# Tuning an antibody Fv against phosphoribosylglycinamide formyltransferase

Target, phosphoribosylglycinamide formyltransferase: MDREELFHRIRSRCLSLPGTSERISHGAPAFFIDGKKCFAQYRVNHHGDGRIALWCSAPPGMQSVLTESNPDLYFVPPYVGHLGWIGLRLDRGAEWDEIAGVLEDAYLSRAPKKYRKPPG

Starting Fv: VH: QVQLVQSGAEVKKPGASVKVSCKASGYTSNKHSMHWVRQAPGQGLEWMGRIGASSGNTKYAPRLQDRVTMTRDTSTSTVYMELSSLRSEDTAVYYCARFADTLDGAYAVWGQGTTVTVSS VL: DVVMTQSPLSLPVTLGQPASISCKSSQSLVDPGGYIDVNWFQQRPGQSPRRLIYKNSKRDSGVPDRFSGSGSGTDFTLKISRVEAEDVGVYYCMQSQFTKPTFGQGTRLEIK

Here is the predicted structure of the unmutated complex.
Amino acid sequence: MDREELFHRIRSRCLSLPGTSERISHGAPAFFIDGKKCFAQYRVNHHGDGRIALWCSAPPGMQSVLTESNPDLYFVPPYVGHLGWIGLRLDRGAEWDEIAGVLEDAYLSRAPKKYRKPPG
Amino acid sequence: QVQLVQSGAEVKKPGASVKVSCKASGYTSNKHSMHWVRQAPGQGLEWMGRIGASSGNTKYAPRLQDRVTMTRDTSTSTVYMELSSLRSEDTAVYYCARFADTLDGAYAVWGQGTTVTVSS
Amino acid sequence: DVVMTQSPLSLPVTLGQPASISCKSSQSLVDPGGYIDVNWFQQRPGQSPRRLIYKNSKRDSGVPDRFSGSGSGTDFTLKISRVEAEDVGVYYCMQSQFTKPTFGQGTRLEIK
């Protein structure tokens, strides 16, 4: 897939989740739950770093697990890293199935309880 | 060329467990997801689950989630699928498959299949 | 879960004639960006499945151009413009649009 297709897939997957919306936040596309809780940001060449990456919230403890197990793909993002967020490089051979799983885990790590219940 | 080589056929009794291996060879990365799909005799394909090769995160089909476990050994580029509490209806050919979709391209490859026979 | 329903389940075809296989999803697979993750697989007798089409309409490497995929919403189609003897087998659609992929039940293509 190409870079434009990748962004559209990320956007589509984020917006398929309950209560989600997109807006530009600090110059980057960002995805929110109920218009308030950001769970993912799409960052291109942030401060000249040469990366194409997602910055995502993560379940407790997963930042160290992911960054230690695969430092080529996962890093600690600036500003939000102290909150346990992860950076996922999209330009180092990450496949779609892994990107999609990271986005879902990011969403679930911030989603209110009403969005995490099984369909009734 | 990526190749997936699976372990050999197995014969099991009801109530036992089976563990099937799938080893990737050829080019690099053990960082990609691996899917498991089974096919009962004369029947269609049933998705069982996937494991993230880099993260190790798993997603299982709801029908099987209480009995299936997928694990990996990154040092040998091998993933495992274990199915417990076997029944005669678990008789099938079990396939591993990789559906890679990255900025560098997309490909699909399937293992040769592993026949598991569950009989009393 | 998204149910994928194929029709026909059995498709006898005369050599050299076109064939068409339908796959219907239980919910829309079209997203706001127009992205469609529908795949078609061929399983020849005694072999592992092989991907023919991915992302609705893209042919996989080495797949002859007589195979084409199309569709939107809930309706998707695999077409074979001229059936050859080597096309005998079972064809499966699969959606990967959402978290859990699901397969259609399969269509057996046979030569009359």

The site had two main parts. The heavy chain met an acidic stretch of the target (Glu95, Asp97, Glu98) and reached its N-terminus with CDR-H3. The light chain lay along the target helix bearing Glu5, Arg9, Ser12 and Arg13, and also touched target Glu104.

All structures and binding outcomes here were computed, not measured. Numbering is sequential along each chain. Antibody residues are marked heavy or light, and unmarked residues belong to the target. Each step began from the best design so far, the incumbent.

## Step 1

Heavy Ser33His + heavy Leu103Phe + light Asp31Asn + light Tyr35Asn was predicted to strongly disfavor binding. Heavy Leu103 had rested against Met1, Asp2 and Leu6, while the other original residues had hydrogen-bonded to Glu95, Ser12 and Arg9. The variant could not be placed reliably, and no single replacement could be blamed.

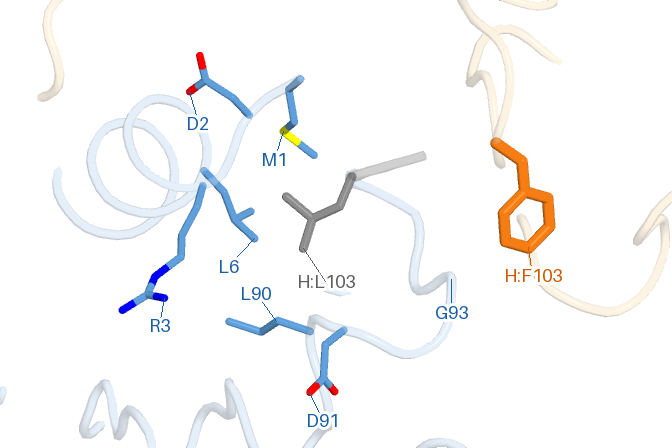
Heavy Leu103Phe overlaid on the earlier pose near Met1, Asp2 and Leu6, with the old side chain gray, the new one orange and target residues blue. Dashes in these pictures mark polar contacts in a single prediction; a bond that most other predictions lack is treated as absent in the text.

## Step 2

With heavy Leu103Gly, the Fv was modelled as a looser partner. Glycine kept none of the leucine's N-terminal contacts, and nearby heavy Asp101 lost its backbone hydrogen bond to Trp96. Removing the side chain probably both cost nonpolar packing and loosened the loop.

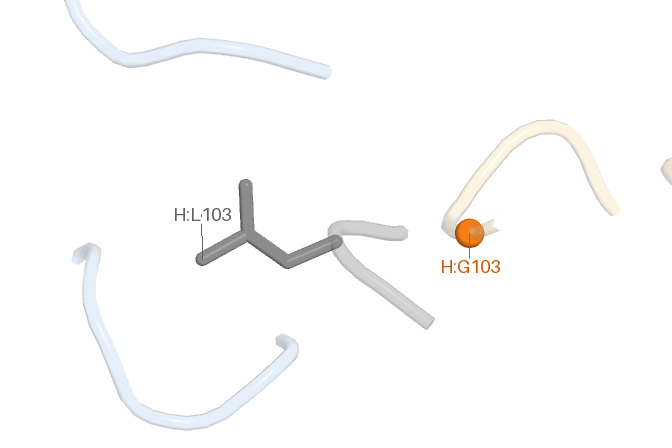
Heavy Leu103Gly, with the old binder overlaid on the new pose and no target residue near enough to draw.

## Step 3

Heavy Lys31His + heavy Ser33His + heavy Leu103Met + light Asp31Ser gave a weaker predicted hit than the incumbent. The histidines touched Leu73 and Asp97, methionine met Arg3 and Leu6, and serine preserved the bond to Ser12. However, hydrogen bonds from heavy 33 to Glu95 and heavy Ser54 to Glu98 disappeared, which may have outweighed the new packing.

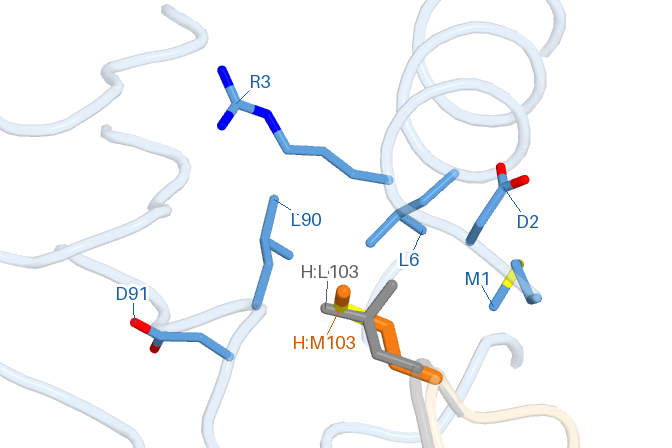
Heavy Leu103Met beside Met1, Arg3 and Leu6.

## Step 4

For heavy Leu103Trp, predicted engagement stayed about the same, and the leucine was kept. Tryptophan lay against Asp91 instead of Met1, Asp2 and Leu6. Taken with the glycine result, this suggested that hydrophobic bulk mattered here more than the exact partner.

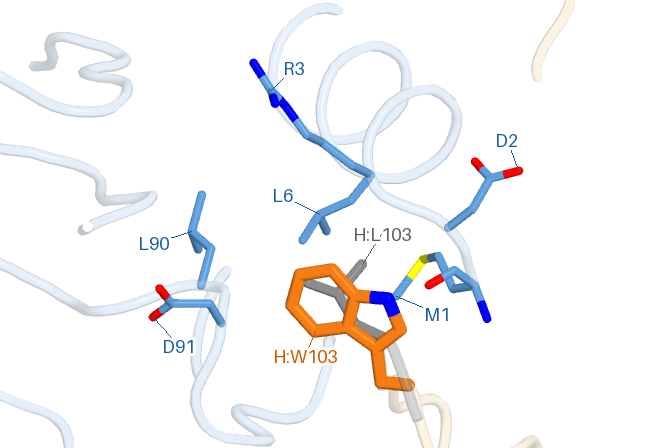
Heavy Leu103Trp among Met1, Leu6, Leu90 and Asp91.

## Step 5

Heavy Ser55Asp + heavy Leu103Phe + light Thr99Val was computed to disfavor binding sharply. No trustworthy pose emerged. Valine lacks the hydroxyl that light Thr99 could offer its hydrogen-bond partner Glu104, and the new aspartate may have been repelled by Glu98. The phenylalanine's share was unclear.

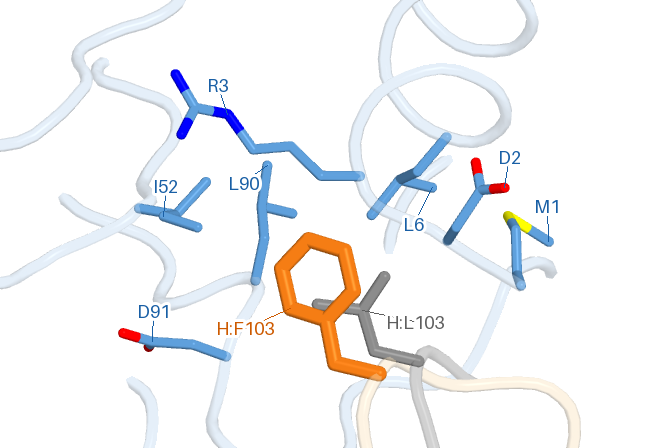
Heavy Leu103Phe near Met1, Leu6 and Leu90.

## Step 6

Engineering in heavy Ala100Asn made the Fv a far looser predicted partner. This CDR-H3 alanine had only grazed Glu95, yet the variant had no dependable pose. The contacts did not explain it, though the loop may have had little room for an amide.

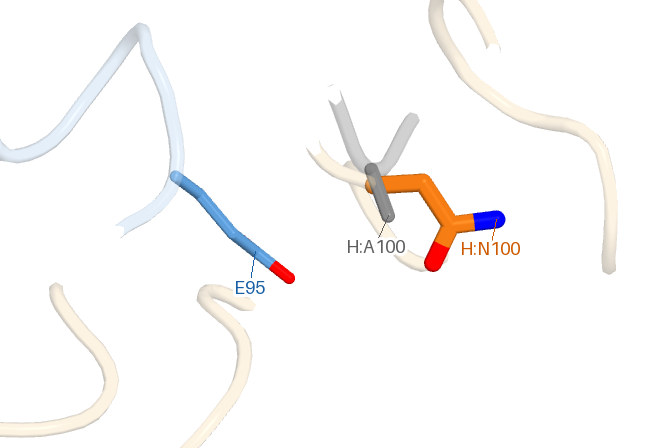
Heavy Ala100Asn next to Glu95.

## Step 7

Heavy Ser33Tyr + heavy His35Val + heavy Asp101Lys + light Ser96Thr was a much weaker hit in the prediction, with an uncertain pose. Heavy Ser33 and heavy His35 had hydrogen-bonded to Glu95 and Asp97, while light Ser96 had only brushed Arg13. Heavy Asp101 had formed a salt bridge with Arg9, which lysine would likely repel.

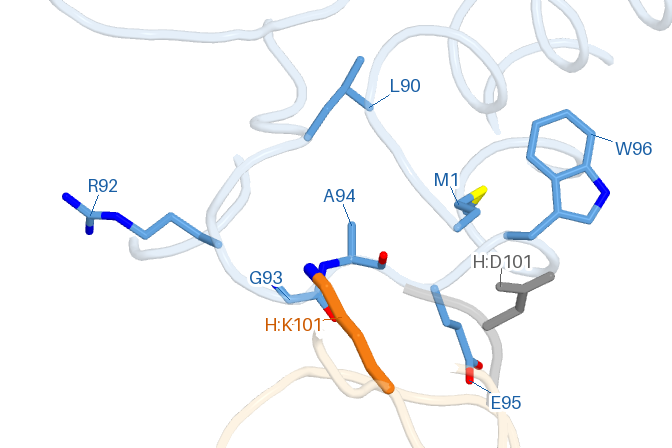
Heavy Asp101Lys overlaid on the earlier pose near Met1, Glu95 and Trp96.

## Step 8

With heavy Ser33Glu + heavy Thr102Asn + heavy Leu103Phe, modelled engagement fell steeply. There was no reliable complex to inspect. Glutamate put a negative charge where serine had bonded to Glu95, a plausible source of repulsion. The other replacements altered the loop tip that had held Met1.

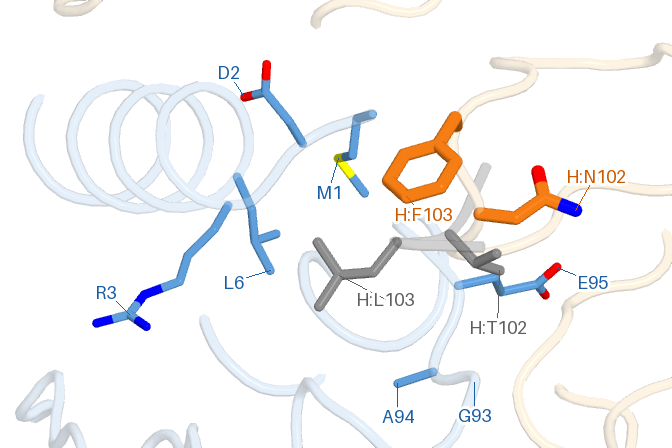
Heavy Leu103Phe + heavy Thr102Asn overlaid on the earlier pose near Met1, Leu6 and Glu95.

## Step 9

Heavy Arg50Lys, in CDR-H2, was predicted to favor binding and became the incumbent. Arginine had simply leaned on Asp97, whereas lysine formed a salt bridge with it, perhaps because its shorter reach suited this pose. Heavy Ser54 also gained contacts with Ser69 and Tyr74, although light Thr99 lost its hydrogen bond to Glu104.

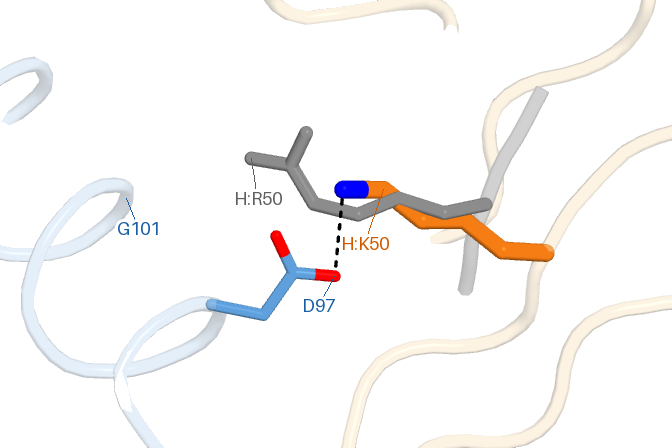
Heavy Arg50Lys with Asp97 and Gly101.

## Step 10

Adding heavy Lys50Arg + heavy Ala53Gln + light Lys55Phe made a tighter predicted partner, which was carried forward. The pose shifted, and the restored arginine now paired with Glu104. Heavy Gln53 made no lasting contact.

In CDR-L2, light Lys55 had bridged to Glu5 but sat close to positively charged Arg9. Phenylalanine instead lay against Met1 and Arg9. Trading repulsion for aromatic packing plausibly helped, though this replacement was not tested alone.

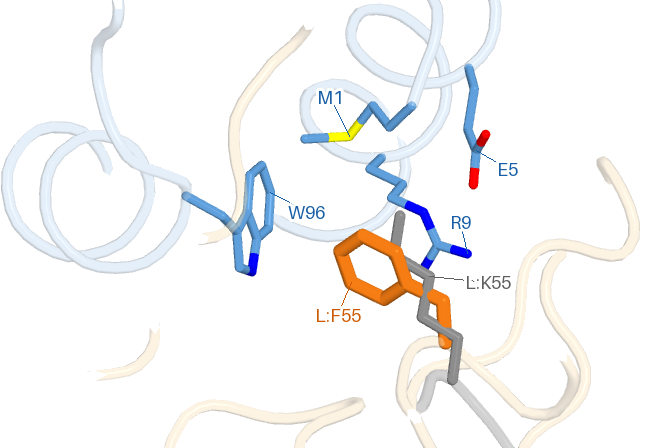
Light Lys55Phe with Met1, Glu5, Arg9 and Trp96.

## Step 11

Heavy Lys59Ala + heavy Phe99Leu + light Pro32Val + light Ser96Arg gave a stronger predicted hit and took over as incumbent. Light Arg96, in CDR-L3, kept the backbone hydrogen bond to Arg13 and added a salt bridge to Asp97. The other replaced positions touched the target lightly or not at all, while CDR-H1 gained hydrogen bonds to Asn70, Arg92 and Glu98. The new charge pair was an attractive explanation, but the credit belonged to the set.

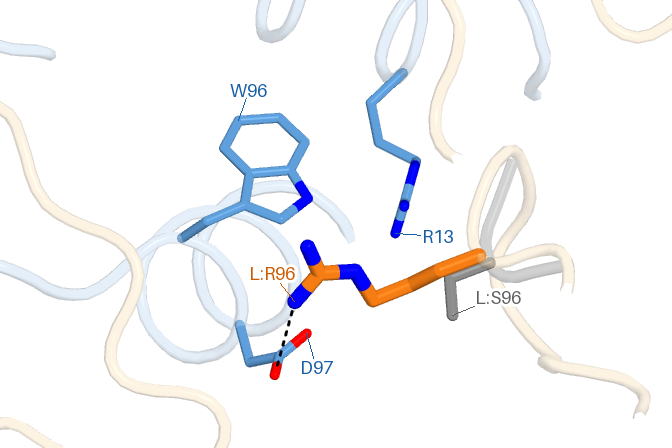
Light Ser96Arg with Arg13, Trp96 and Asp97.

## Step 12

With heavy Leu103Glu, computed engagement waned dramatically. Leucine had covered Asp2, Arg3 and Leu6, whereas glutamate reached only Met1, bonding to its backbone. Heavy Lys31 also lost its hold on Asp72 and Leu73. A carboxylate probably suited this partly nonpolar, partly acidic patch poorly.

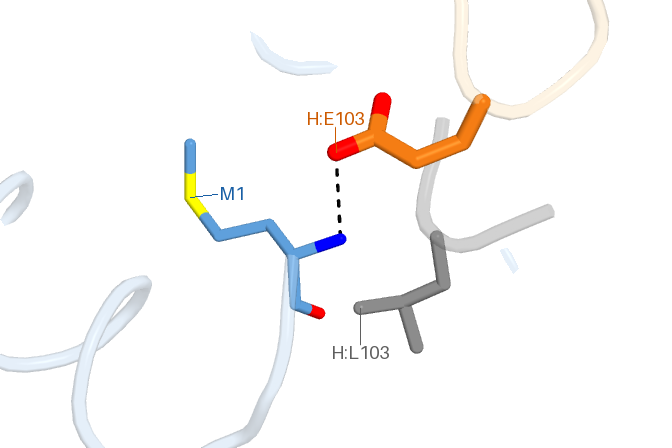
Heavy Leu103Glu near Met1, with the old binder overlaid on the new pose.

## Step 13

Heavy Thr102Leu + light Val32Asp + light Phe55Arg was predicted to disfavor binding heavily. Heavy 102 still touched Glu95, and salt bridges formed from light Asp32 to Arg11 and light Arg55 to Glu5. But the ring's packing against Arg9 and Trp96 was gone, and the new charge pairs apparently could not make up for the variant's losses.

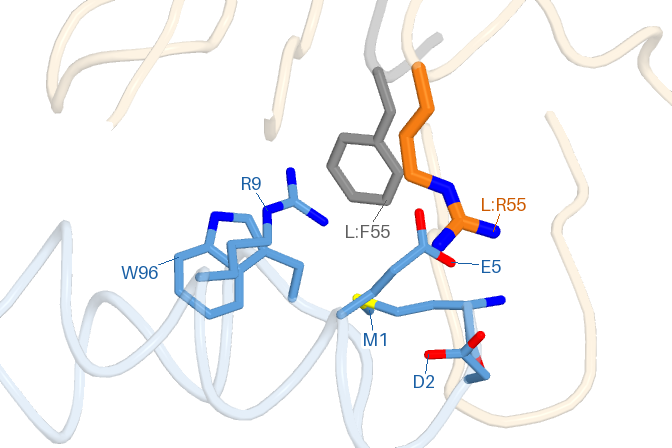
Light Phe55Arg with Met1, Glu5, Arg9 and Trp96.

## Step 14

With heavy Ala100Ser + light Tyr35Phe + light Phe55Lys, the Fv was modelled as a looser partner. Serine gained a hydrogen bond to Glu95, but light 35 gave up Glu5 and His8, keeping only Arg9. Lysine exchanged the ring's packing for a bridge to Glu5 and a like charge near Arg9, while light Lys58 lost its own Glu5 bridge. The light replacements looked the likelier cause.

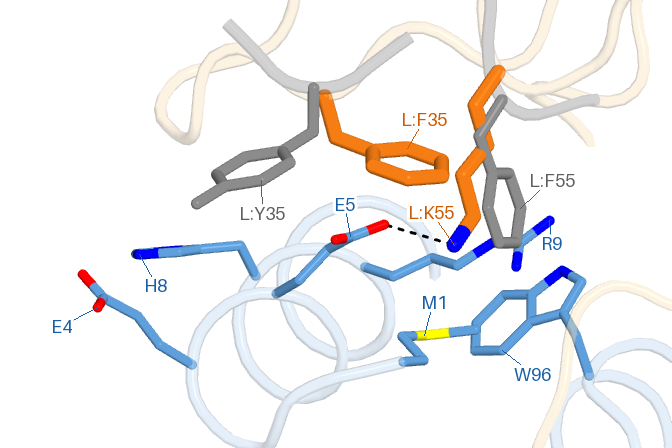
Light Phe55Lys + light Tyr35Phe with Glu5, His8, Arg9 and Trp96.

## Step 15

Heavy Leu99Phe + light Val32Pro + light Phe55Lys + light Arg96Ser produced a far weaker predicted hit. All were returns to starting residues. The first two changed little in direct contact, but light 55 lost its aromatic packing and light 96 its bridge to Asp97. This supported the value of those features without separating them.

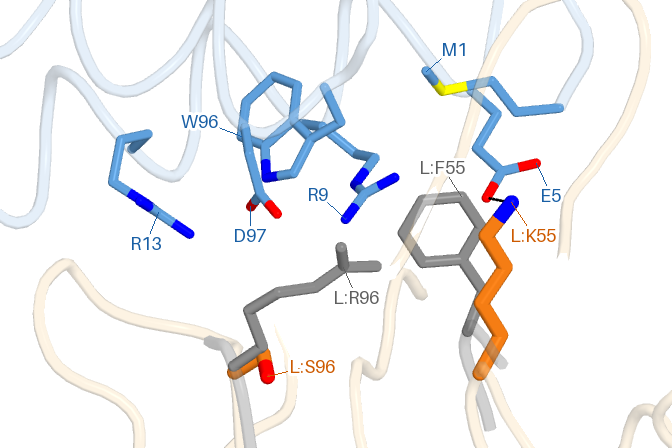
Light Phe55Lys + light Arg96Ser with Glu5, Arg9, Arg13 and Asp97.

## Step 16

For heavy Ser55Gly + heavy Asn57Leu + heavy Arg98Pro + light Tyr35Lys, predicted engagement dropped severely. The pose moved, and heavy 57 left Gly101 and Asp105 for Glu98. Heavy 98 lost its salt bridge to Glu95, and light 35 came off the helix. Proline may also have distorted the base of CDR-H3.

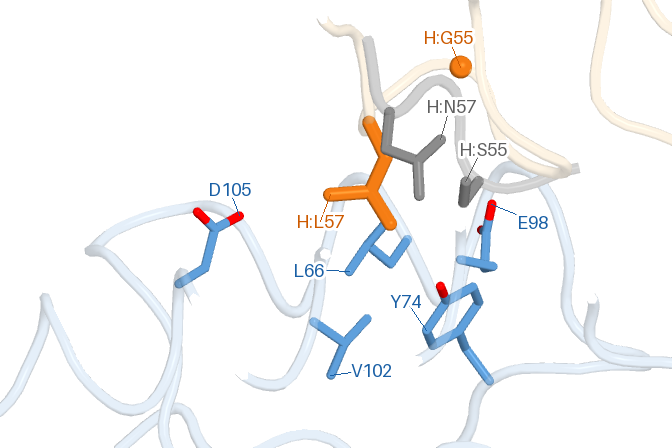
Heavy Asn57Leu + heavy Ser55Gly near Leu66, Glu98 and Asp105, with the old binder overlaid on the new pose.

## Step 17

Heavy Ser33Ala was computed to disfavor binding. Alanine still touched Asp97 but lost the serine's hydrogen bonds to the backbone and side chain of Glu98. As a lone replacement, it pointed to the hydroxyl as the useful feature.

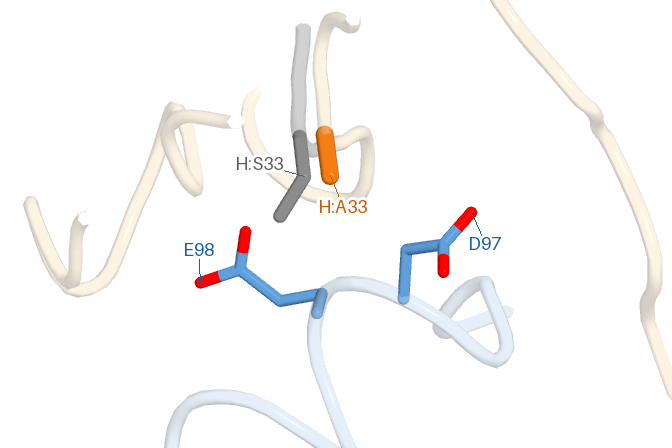
Heavy Ser33Ala with Asp97 and Glu98.

## What the predictions favored

The best design came from step 11 and was predicted to bind far better than the start: VH: QVQLVQSGAEVKKPGASVKVSCKASGYTSNKHSMHWVRQAPGQGLEWMGRIGQSSGNTAYAPRLQDRVTMTRDTSTSTVYMELSSLRSEDTAVYYCARLADTLDGAYAVWGQGTTVTVSS VL: DVVMTQSPLSLPVTLGQPASISCKSSQSLVDVGGYIDVNWFQQRPGQSPRRLIYFNSKRDSGVPDRFSGSGSGTDFTLKISRVEAEDVGVYYCMQRQFTKPTFGQGTRLEIK

It carried heavy Ala53Gln + heavy Lys59Ala + heavy Phe99Leu + light Pro32Val + light Lys55Phe + light Ser96Arg.

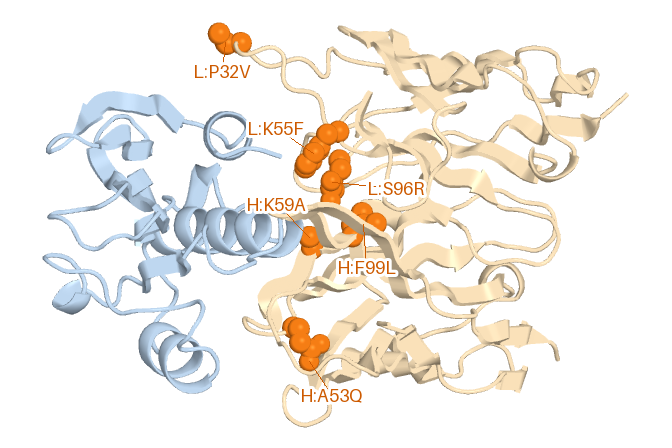
The final complex, with the target pale blue, the binder pale orange and side chains that differ from the start as orange spheres.

Against the acidic stretch from Glu95 to Glu104, the predictions favored hydrogen-bond donors and positive charge: serine at heavy 33, histidine at heavy 35, and basic residues at heavy 50, heavy 98 and light 96. Against the N-terminus and its helix, they favored hydrophobic bulk at heavy 103 (leucine or tryptophan), phenylalanine at light 55 and tyrosine at light 35. Of these positions, only heavy 33, 50 and 103 were tested singly.

The predictions argued against glycine or glutamate at heavy 103, asparagine at heavy 100 and removing the heavy Ser33 hydroxyl. Every combination that put positive charge back at light 55 also fared worse, despite forming a salt bridge to Glu5.